Changing an antibody Fv against a proteic killer suppression protein

The target is a proteic killer suppression protein from Pseudomonadota, possibly just one domain of it.

Target sequence: MIVSFRHKGLEILYRTGSARGVQAAHASKLNRILAALDAAATATELNQPGYKLHPLKGGLRGHWSVWVSGNWRVTFRFVGADVELVDYQHYH

Starting Fv: VH: QVQLVQSGAEVKKPGASVKVSCKASGYTFEILHIHWVRQAPGQRLEWMGWINTLFGVTKYSQKFQGRVTITRDTSASTAYMELSSLRSEDTAVYYCAGTGYNRELGRGLGYWGQGTLVTVSS VL: DIQMTQSPSTLSASVGDRVTITCRASQSISSRLAWYQQKPGKAPKLLIYDASSLQSGVPSRFSGSGSGTEFTLTISSLQPDDFATYYCQQVRSSPHTFGQGTKVEIK

This is the structural model for those sequences.
């Protein structure tokens, strides 16, 4: 299950369903990513077409990335079956 | 508004299989997972498994692993649960239930079908 | 598998009573607990998710509390519509097991 967030707007979406802190065009896919993370036992369960699941390097070693739209990603880390430090960010 | 409508009651003999359908009407994109839950007469609710509506990924309770298959037909907005090698103790009401994403975000079963009675008798 | 144990199994109460139902998990489920109401011949109805969050359209006399392994459902002033069976469910890990239920009956 998801236990922590880095992104406040994404946390609001997760806890309340309010999309006010995220781009409206992303809200549907963000909800699907959040639901999948919350139910997943491992990161590889998000290895689906259009999600571009991959591990991260450097300062985010041990984290994973899934694609939202354009250069936007959701990043996260699994600790056992829990998901922490869930973030929603734009990559250059 | 989302509604889950299930197929009708069935009577089966031991050793047969049953396939129950669950059609989502309305805006089906609000339902991210379809769960199957059964209830034998006078007994507790028993979780059987679920399917992710987008990815088709399934998880099953170990109790039913090898006898239950959950599938979906996205073009028909319908999920199916098939239970094989039926026994008299499989007599129950079978429910489909869904988790939404805008309010509950997969944290509770907010949508329920009406239930399908399956009776297994010789 | 995470076992869910409810108490009491049956509870007799009068309209206006404060009713408390408890649910215990065999291991920590954090706050990943839901409560349901079920009336005879009907599908369950979601009351509470995330241990304490009230589902839309559920009366405010229903409240949930707890985390870890111990959880409670409280009905602050029992109404005639509240005579039913109540189930807890853990949604922390598969299989998403239910408690055995608590039947609330007219005293």
């Amino acid at each position: 299950m998801i236990v922590s967030f880095r992104h406040k707007g994404l946390e609001i979406l997760y806890r309340t369903g309010s999309a006010r802190g995220v781009q409206a065009a992303h809200a549907s896919k963000l909800n699907r990513i959040l639901a999948a993370l919350d139910a997943a036992a491992t990161a590889t369960e998000l290895n689906q077409p259009g999600y571009k699941l991959h591990p991260l390097k450097g300062g985010l070693r041990g984290h994973w990335s899934v694609w939202v739209s354009g250069n936007w990603r959701v990043t996260f880390r699994f600790v056992g079956a829990d998901v922490e430090l869930v973030d929603y960010q734009h990559y250059h | 508004q989302v509604q889950l409508v299930q197929s009708g009651a069935e009577v089966k003999k031991p050793g047969a299989s049953v396939k129950v359908s669950c059609k989502a009407s309305g805006y089906t994109f609000e339902i991210l997972h379809i769960h199957w839950v059964r209830q034998a007469p006078g007994q507790r609710l028993e979780w059987m498994g679920w399917i992710n509506t987008l990815f088709g990924v399934t998880k099953y309770s170990q109790k039913f692993q090898g006898r239950v298959t959950i599938t979906r037909d996205t073009s028909a907005s319908t999920a199916y649960m098939e239970l094989s090698s039926l026994r008299s103790e499989d007599t129950a009401v079978y429910y489909c239930a869904g988790t939404g994403y805008n309010r509950e975000l997969g944290r509770g079963l907010g949508y329920w079908g009406q239930g399908t009675l399956v009776t297994v008798s010789s | 598998d995470i076992q869910m144990t409810q108490s009491p199994s049956t509870l007799s109460a009068s309209v206006g009573d404060r009713v408390t139902i408890t649910c215990r998990a065999s291991q920590s489920i954090s706050s990943r607990l839901a409560w349901y109401q079920q009336k005879p011949g009907k599908a369950p109805k979601l009351l509470i998710y995330d241990a304490s969050s009230l589902q839309s359209g559920v009366p405010s006399r229903f409240s949930g509390s707890g985390s870890g392994t111990e959880f409670t459902l409280t009905i602050s002033s029992l109404q005639p519509d509240d005579f039913a069976t109540y189930y807890c469910q853990q949604v922390r890990s598969s299989p998403h097991t239910f408690g055995q239920g608590t039947k609330v009956e007219i005293k």

The site centers on a helix running from Asn31 to Ala39, with small alanines among charged residues. Around it lie Met1, Tyr14 to Gly17, Ala40 to Tyr51, and Asp82. Binder residues are marked HC (heavy chain) or LC (light chain), and unmarked ones are the target's. Numbering is sequential along each chain. Structures and outcomes alike are computed, so a prediction settles each comparison without any assay. The baseline is the best design so far.

The first mutant has leucine in place of HC Asn52, a CDR-H2 residue with no lasting contact. It ranks higher and becomes the baseline. The leucine rests on Ala36 and the pose shifts: HC Ile31 reaches Arg32 and Ala35, while LC Arg32 loses its salt bridge to Asp38. A nonpolar side chain probably suits the exposed alanine better than an amide does.

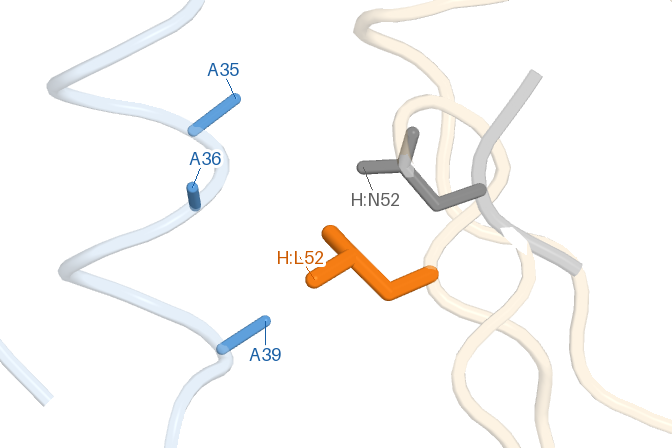
Leucine in place of HC Asn52 near Ala35, Ala36 and Ala39, with the old side chain gray, the new one orange and target residues blue. In every panel, a dashed line is a polar contact in that particular model; the description keeps to bonds found in a majority of the models.

Next come valine in place of HC His33 (CDR-H1) and tryptophan in place of HC Asn102 (CDR-H3). The histidine touches Ala35 and Ala39 and hydrogen-bonds to the Ala35 backbone, while the asparagine lies against Tyr14. The mutant scores far below the baseline. No reliable pose emerges, so neither change can be singled out.

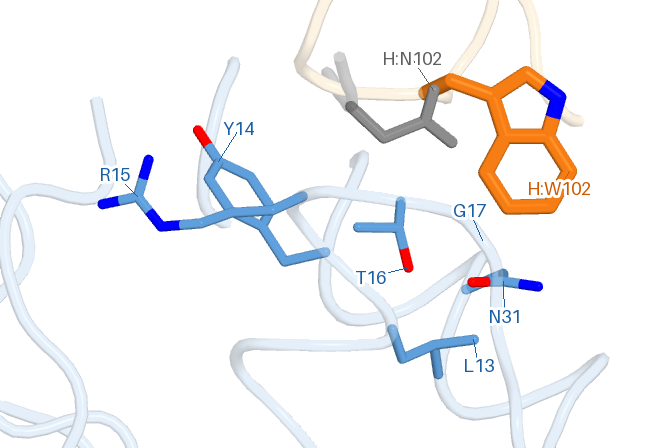
Tryptophan in place of HC Asn102, with Leu13 to Gly17 and Asn31.

Valine in place of HC Phe55 alters a CDR-H2 residue that contacts Ala36, Leu46, Gln48 and Tyr51. The calculation strongly disfavors it. The model cannot place this Fv with confidence, plausibly because valine is too short to span the patch that the ring covers.

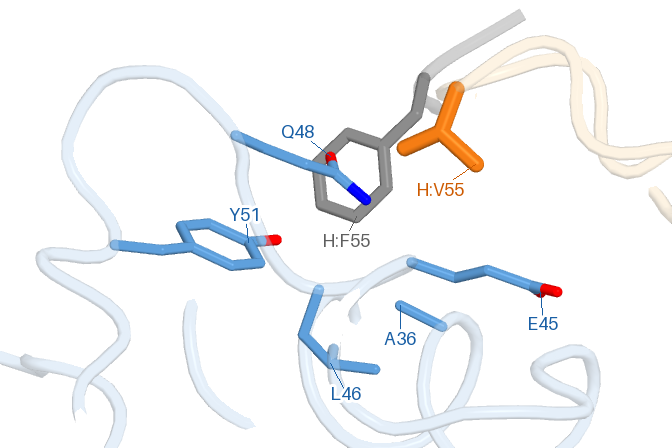
Valine in place of HC Phe55, with Ala36, Leu46, Gln48 and Tyr51.

Another mutant has phenylalanine in place of HC Ile31 (CDR-H1) and asparagine in place of HC Tyr101 (CDR-H3). The isoleucine touches Arg32 and Ala35. The tyrosine lies against Tyr14, Asn31, Leu34, Ala35 and Asp38 and hydrogen-bonds to Asn31. This pair ranks lower. Its pose is uncertain, and either change could be responsible.

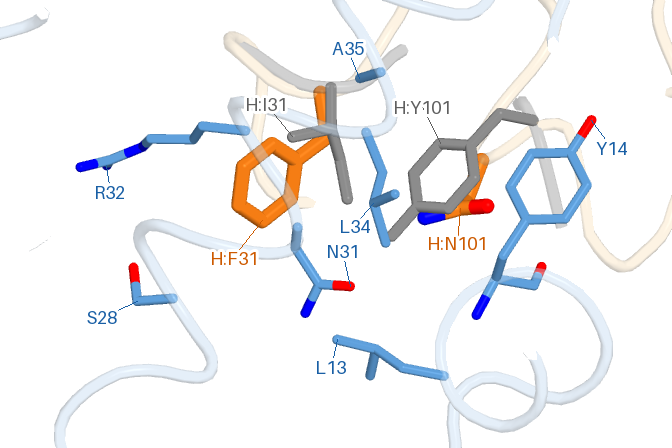
Asparagine in place of HC Tyr101 and phenylalanine in place of HC Ile31, laid onto the baseline pose near Tyr14, Asn31, Arg32 and Ala35.

Asparagine in place of HC Arg107, in CDR-H3, replaces a side chain that hydrogen-bonds to Tyr14 and forms a salt bridge with Asp38. The result scores below the baseline. The asparagine only grazes Met1, and although HC Arg103 now meets Tyr14, the loss of reach or positive charge probably costs more.

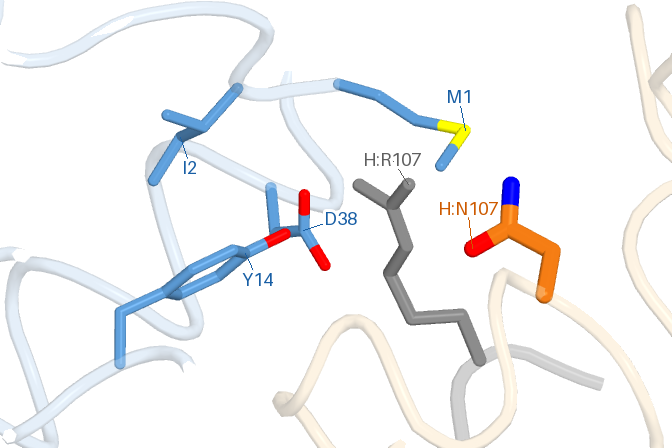
Asparagine in place of HC Arg107, with Met1, Tyr14 and Asp38.

Asparagine in place of HC Tyr101 now appears alone, exchanging the ring that lies between Tyr14 and the central helix. It is disfavored. The asparagine finds no stable partner, and HC Arg107 loses its bond to Tyr14 and its salt bridge to Asp38. The ring seems both to fill this space and to steady its neighbors.

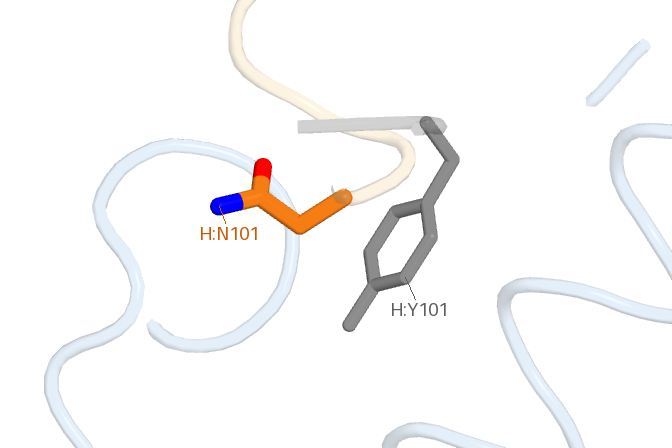
Asparagine in place of HC Tyr101, with the baseline laid onto the mutant's pose.

The next mutant combines glutamine in place of HC His33, which sits on Ala35 and Ala39, with leucine in place of HC Val57, a CDR-H2 residue just brushing Glu45 and Gln48. It ranks far higher, and both changes enter the baseline. The longer leucine settles against Glu45, while the glutamine hardly reaches Ala39. HC Leu52 extends to Ala39 and HC Tyr101 bonds to the Asn31 backbone, though LC Arg32 loses a salt bridge to Asp82. Closer CDR-H2 packing may explain the gain, but the two changes cannot be separated.

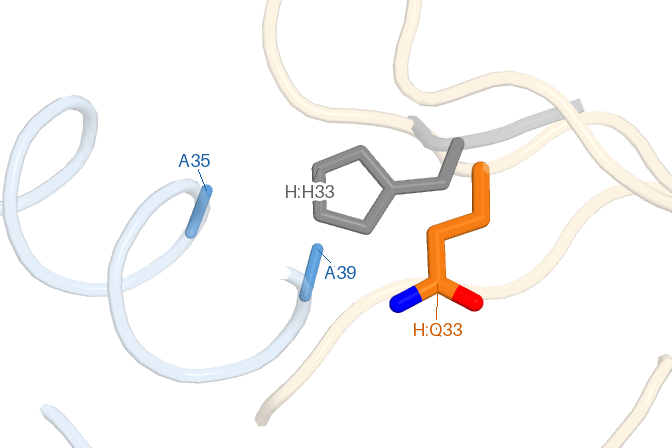
Glutamine in place of HC His33, with Ala35 and Ala39.

Methionine in place of HC Leu54 (CDR-H2) comes with serine in place of HC Asn102. The leucine leans on Arg32, and the asparagine now follows Arg15, Thr16 and Gly17. The calculation disfavors the pair. Methionine keeps the Arg32 contact, while serine moves to Tyr14 and Arg15 and bonds to the Tyr14 backbone. That bond may not repay the lost contact with Thr16 and Gly17, or HC Tyr101's lost bond to the Asn31 backbone.

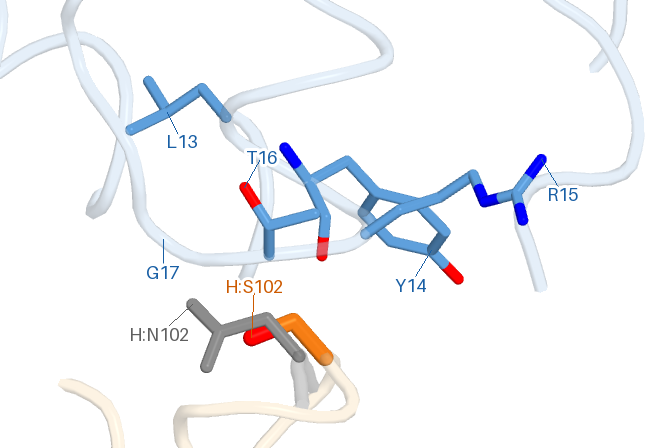
Serine in place of HC Asn102, with Leu13 to Gly17.

Lysine in place of HC Trp50, a CDR-H2 residue covering Ala39, is paired with isoleucine in place of HC Leu54, next to Arg32. This mutant ranks lower. Isoleucine still meets Arg32, but lysine scarcely contacts Ala39. A flexible, charged chain is probably a poor cover for alanine, though the isoleucine may contribute too.

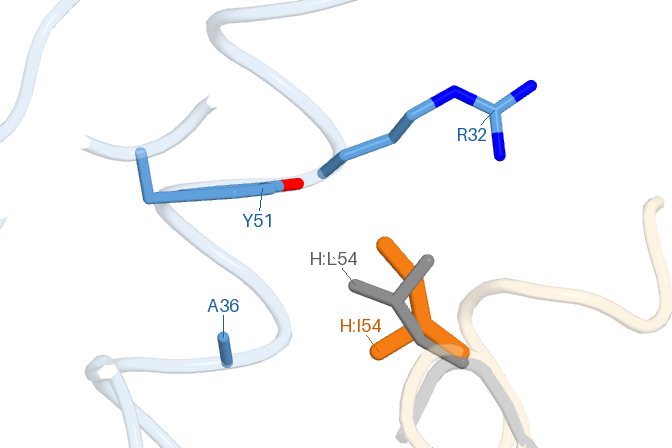
Isoleucine in place of HC Leu54, with Arg32, Ala36 and Tyr51.

Serine in place of HC Asn102, which runs along Arg15 to Gly17, returns with leucine in place of HC Glu104, a CDR-H3 residue skimming Thr16 and Gly17. Together they score below the baseline. Leucine reaches Arg15, which serine only brushes, and HC Tyr101 leaves Tyr14 and Leu34. The changes may unseat the loop around that tyrosine.

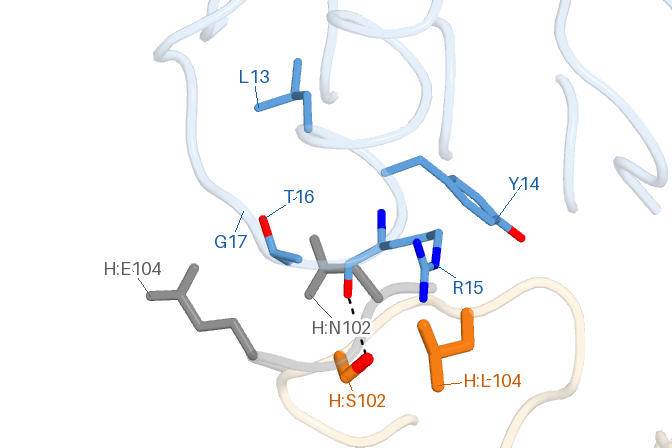
Serine in place of HC Asn102 and leucine in place of HC Glu104, with Leu13 to Gly17.

Serine in place of HC Gln33 and isoleucine in place of HC Trp50 alter two neighbors of Ala39, the first touching it lightly and the second firmly. The mutant is disfavored. Neither new residue holds a contact, and HC Tyr101 loses Tyr14, Asp38 and a hydrogen bond to Asn31. The smaller side chains likely leave a gap, despite a new bond from HC Lys59 to the Ala39 backbone.

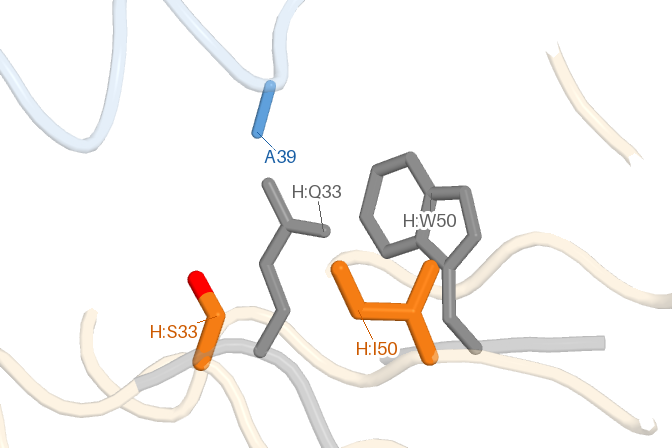
Isoleucine in place of HC Trp50 and serine in place of HC Gln33, with Ala39.

Serine in place of HC Leu52 changes the residue lying across Ala36 and Ala39. It ranks lower. Serine makes only glancing contact with Ala39, and CDR-H3 loses hydrogen bonds to the backbones of Asn31 and Arg15. As with the original asparagine, a small polar group appears to leave the alanines poorly covered.

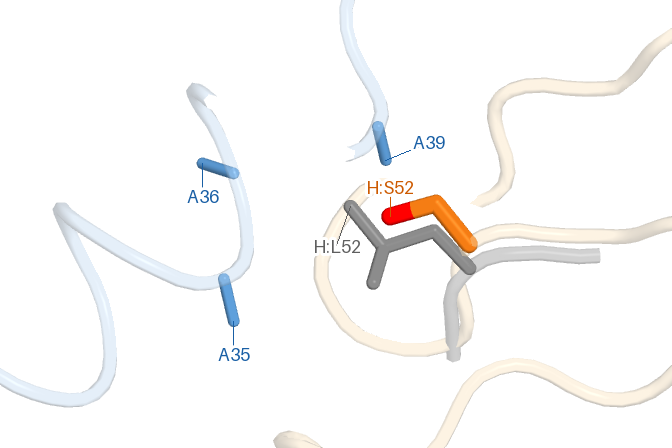
Serine in place of HC Leu52, with Ala35, Ala36 and Ala39.

Aspartate in place of HC Leu52, over the same alanines, is joined by threonine in place of HC Leu54, beside Arg32. The baseline scores above this mutant. Aspartate retains only Ala36, threonine hydrogen-bonds to Arg32, and the pose shifts, taking HC Tyr101 off Tyr14. A charge against nonpolar surface may cost more than the new bond returns.

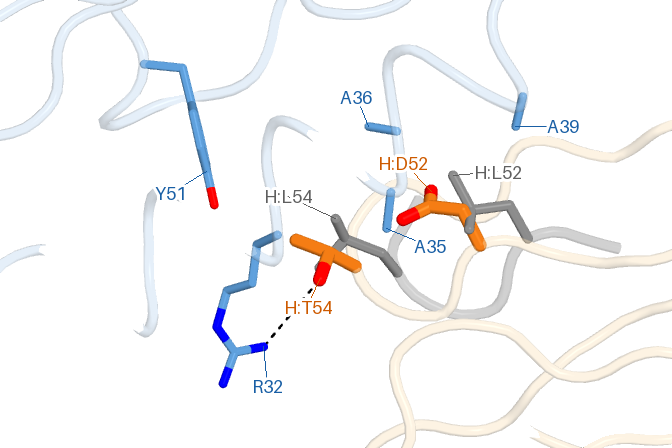
Threonine in place of HC Leu54 and aspartate in place of HC Leu52, with Arg32, Ala35, Ala36, Ala39 and Tyr51.

Another pairing puts phenylalanine in place of HC Leu54, against Arg32, and glutamine in place of HC Asn102, along Arg15 to Gly17. It ranks far lower. The ring keeps Arg32 and adds Tyr51, glutamine retains only Gly17, and HC Leu52 trades Ala39 for Ala35. These modest differences do not explain so large a drop.

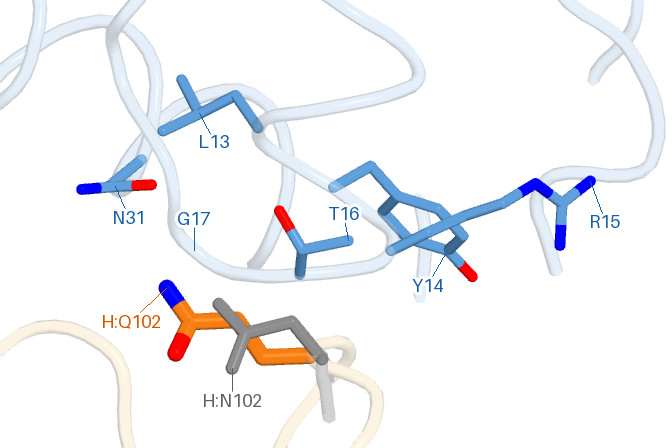
Glutamine in place of HC Asn102, with Leu13 to Gly17 and Asn31.

Lysine in place of HC Arg107, which now hydrogen-bonds to Tyr14 without the Asp38 salt bridge, accompanies tyrosine in place of LC Arg32, a CDR-L1 residue against Met1. The calculation favors this mutant, and both changes are kept. Tyrosine stays on Met1, lysine has no persistent contact, and HC Leu52 and HC Leu57 add Ala35 and Ala40, respectively. An aromatic ring may suit methionine better than arginine does, but neither change is tested alone.

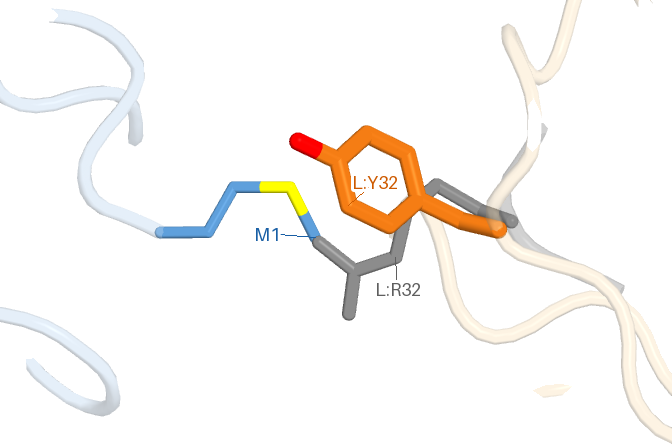
Tyrosine in place of LC Arg32, with Met1.

This last mutant is the overall best. It carries HC Gln33, HC Leu52, HC Leu57, HC Lys107 and LC Tyr32, ranks far above the start, and has a confidently predicted interface.

Final Fv: VH: QVQLVQSGAEVKKPGASVKVSCKASGYTFEILQIHWVRQAPGQRLEWMGWILTLFGLTKYSQKFQGRVTITRDTSASTAYMELSSLRSEDTAVYYCAGTGYNRELGKGLGYWGQGTLVTVSS VL: DIQMTQSPSTLSASVGDRVTITCRASQSISSYLAWYQQKPGKAPKLLIYDASSLQSGVPSRFSGSGSGTEFTLTISSLQPDDFATYYCQQVRSSPHTFGQGTKVEIK

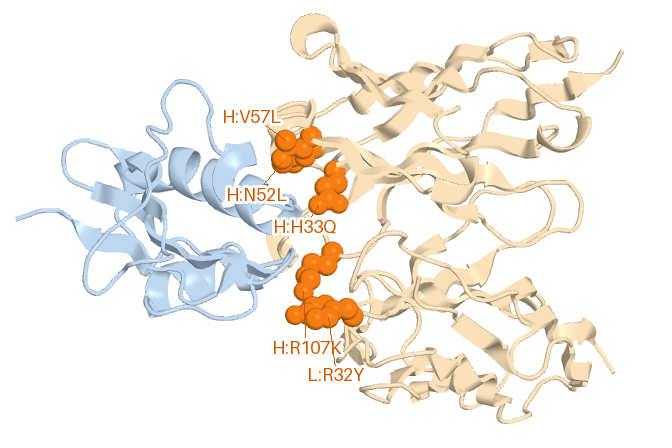
The final complex, with the target pale blue, the binder pale orange and side chains that differ from the start as orange spheres.

The predictions favor broad nonpolar cover for the central helix. Single changes give the clearest support: leucine at HC 52 over Ala35, Ala36 and Ala39, phenylalanine at HC 55 against Ala36, Gln48 and Tyr51, and tyrosine at HC 101 between Tyr14 and the helix. Paired changes suggest keeping HC Trp50, HC Leu54 and HC Asn102, and using leucine at HC 57 and tyrosine at LC 32. At HC 107, a long, basic side chain appears preferable to asparagine.

Polar contacts line the modelled rim, with salt bridges from HC Glu30 to Arg32 and from LC Arg92 to Asp82, and backbone bonds from CDR-H3 to Arg15 and Thr16. The calculation disfavors shrinking the aromatic anchors, setting small polar or charged groups over the alanines, and adding a peripheral contact while HC Tyr101 is pulled away from Tyr14.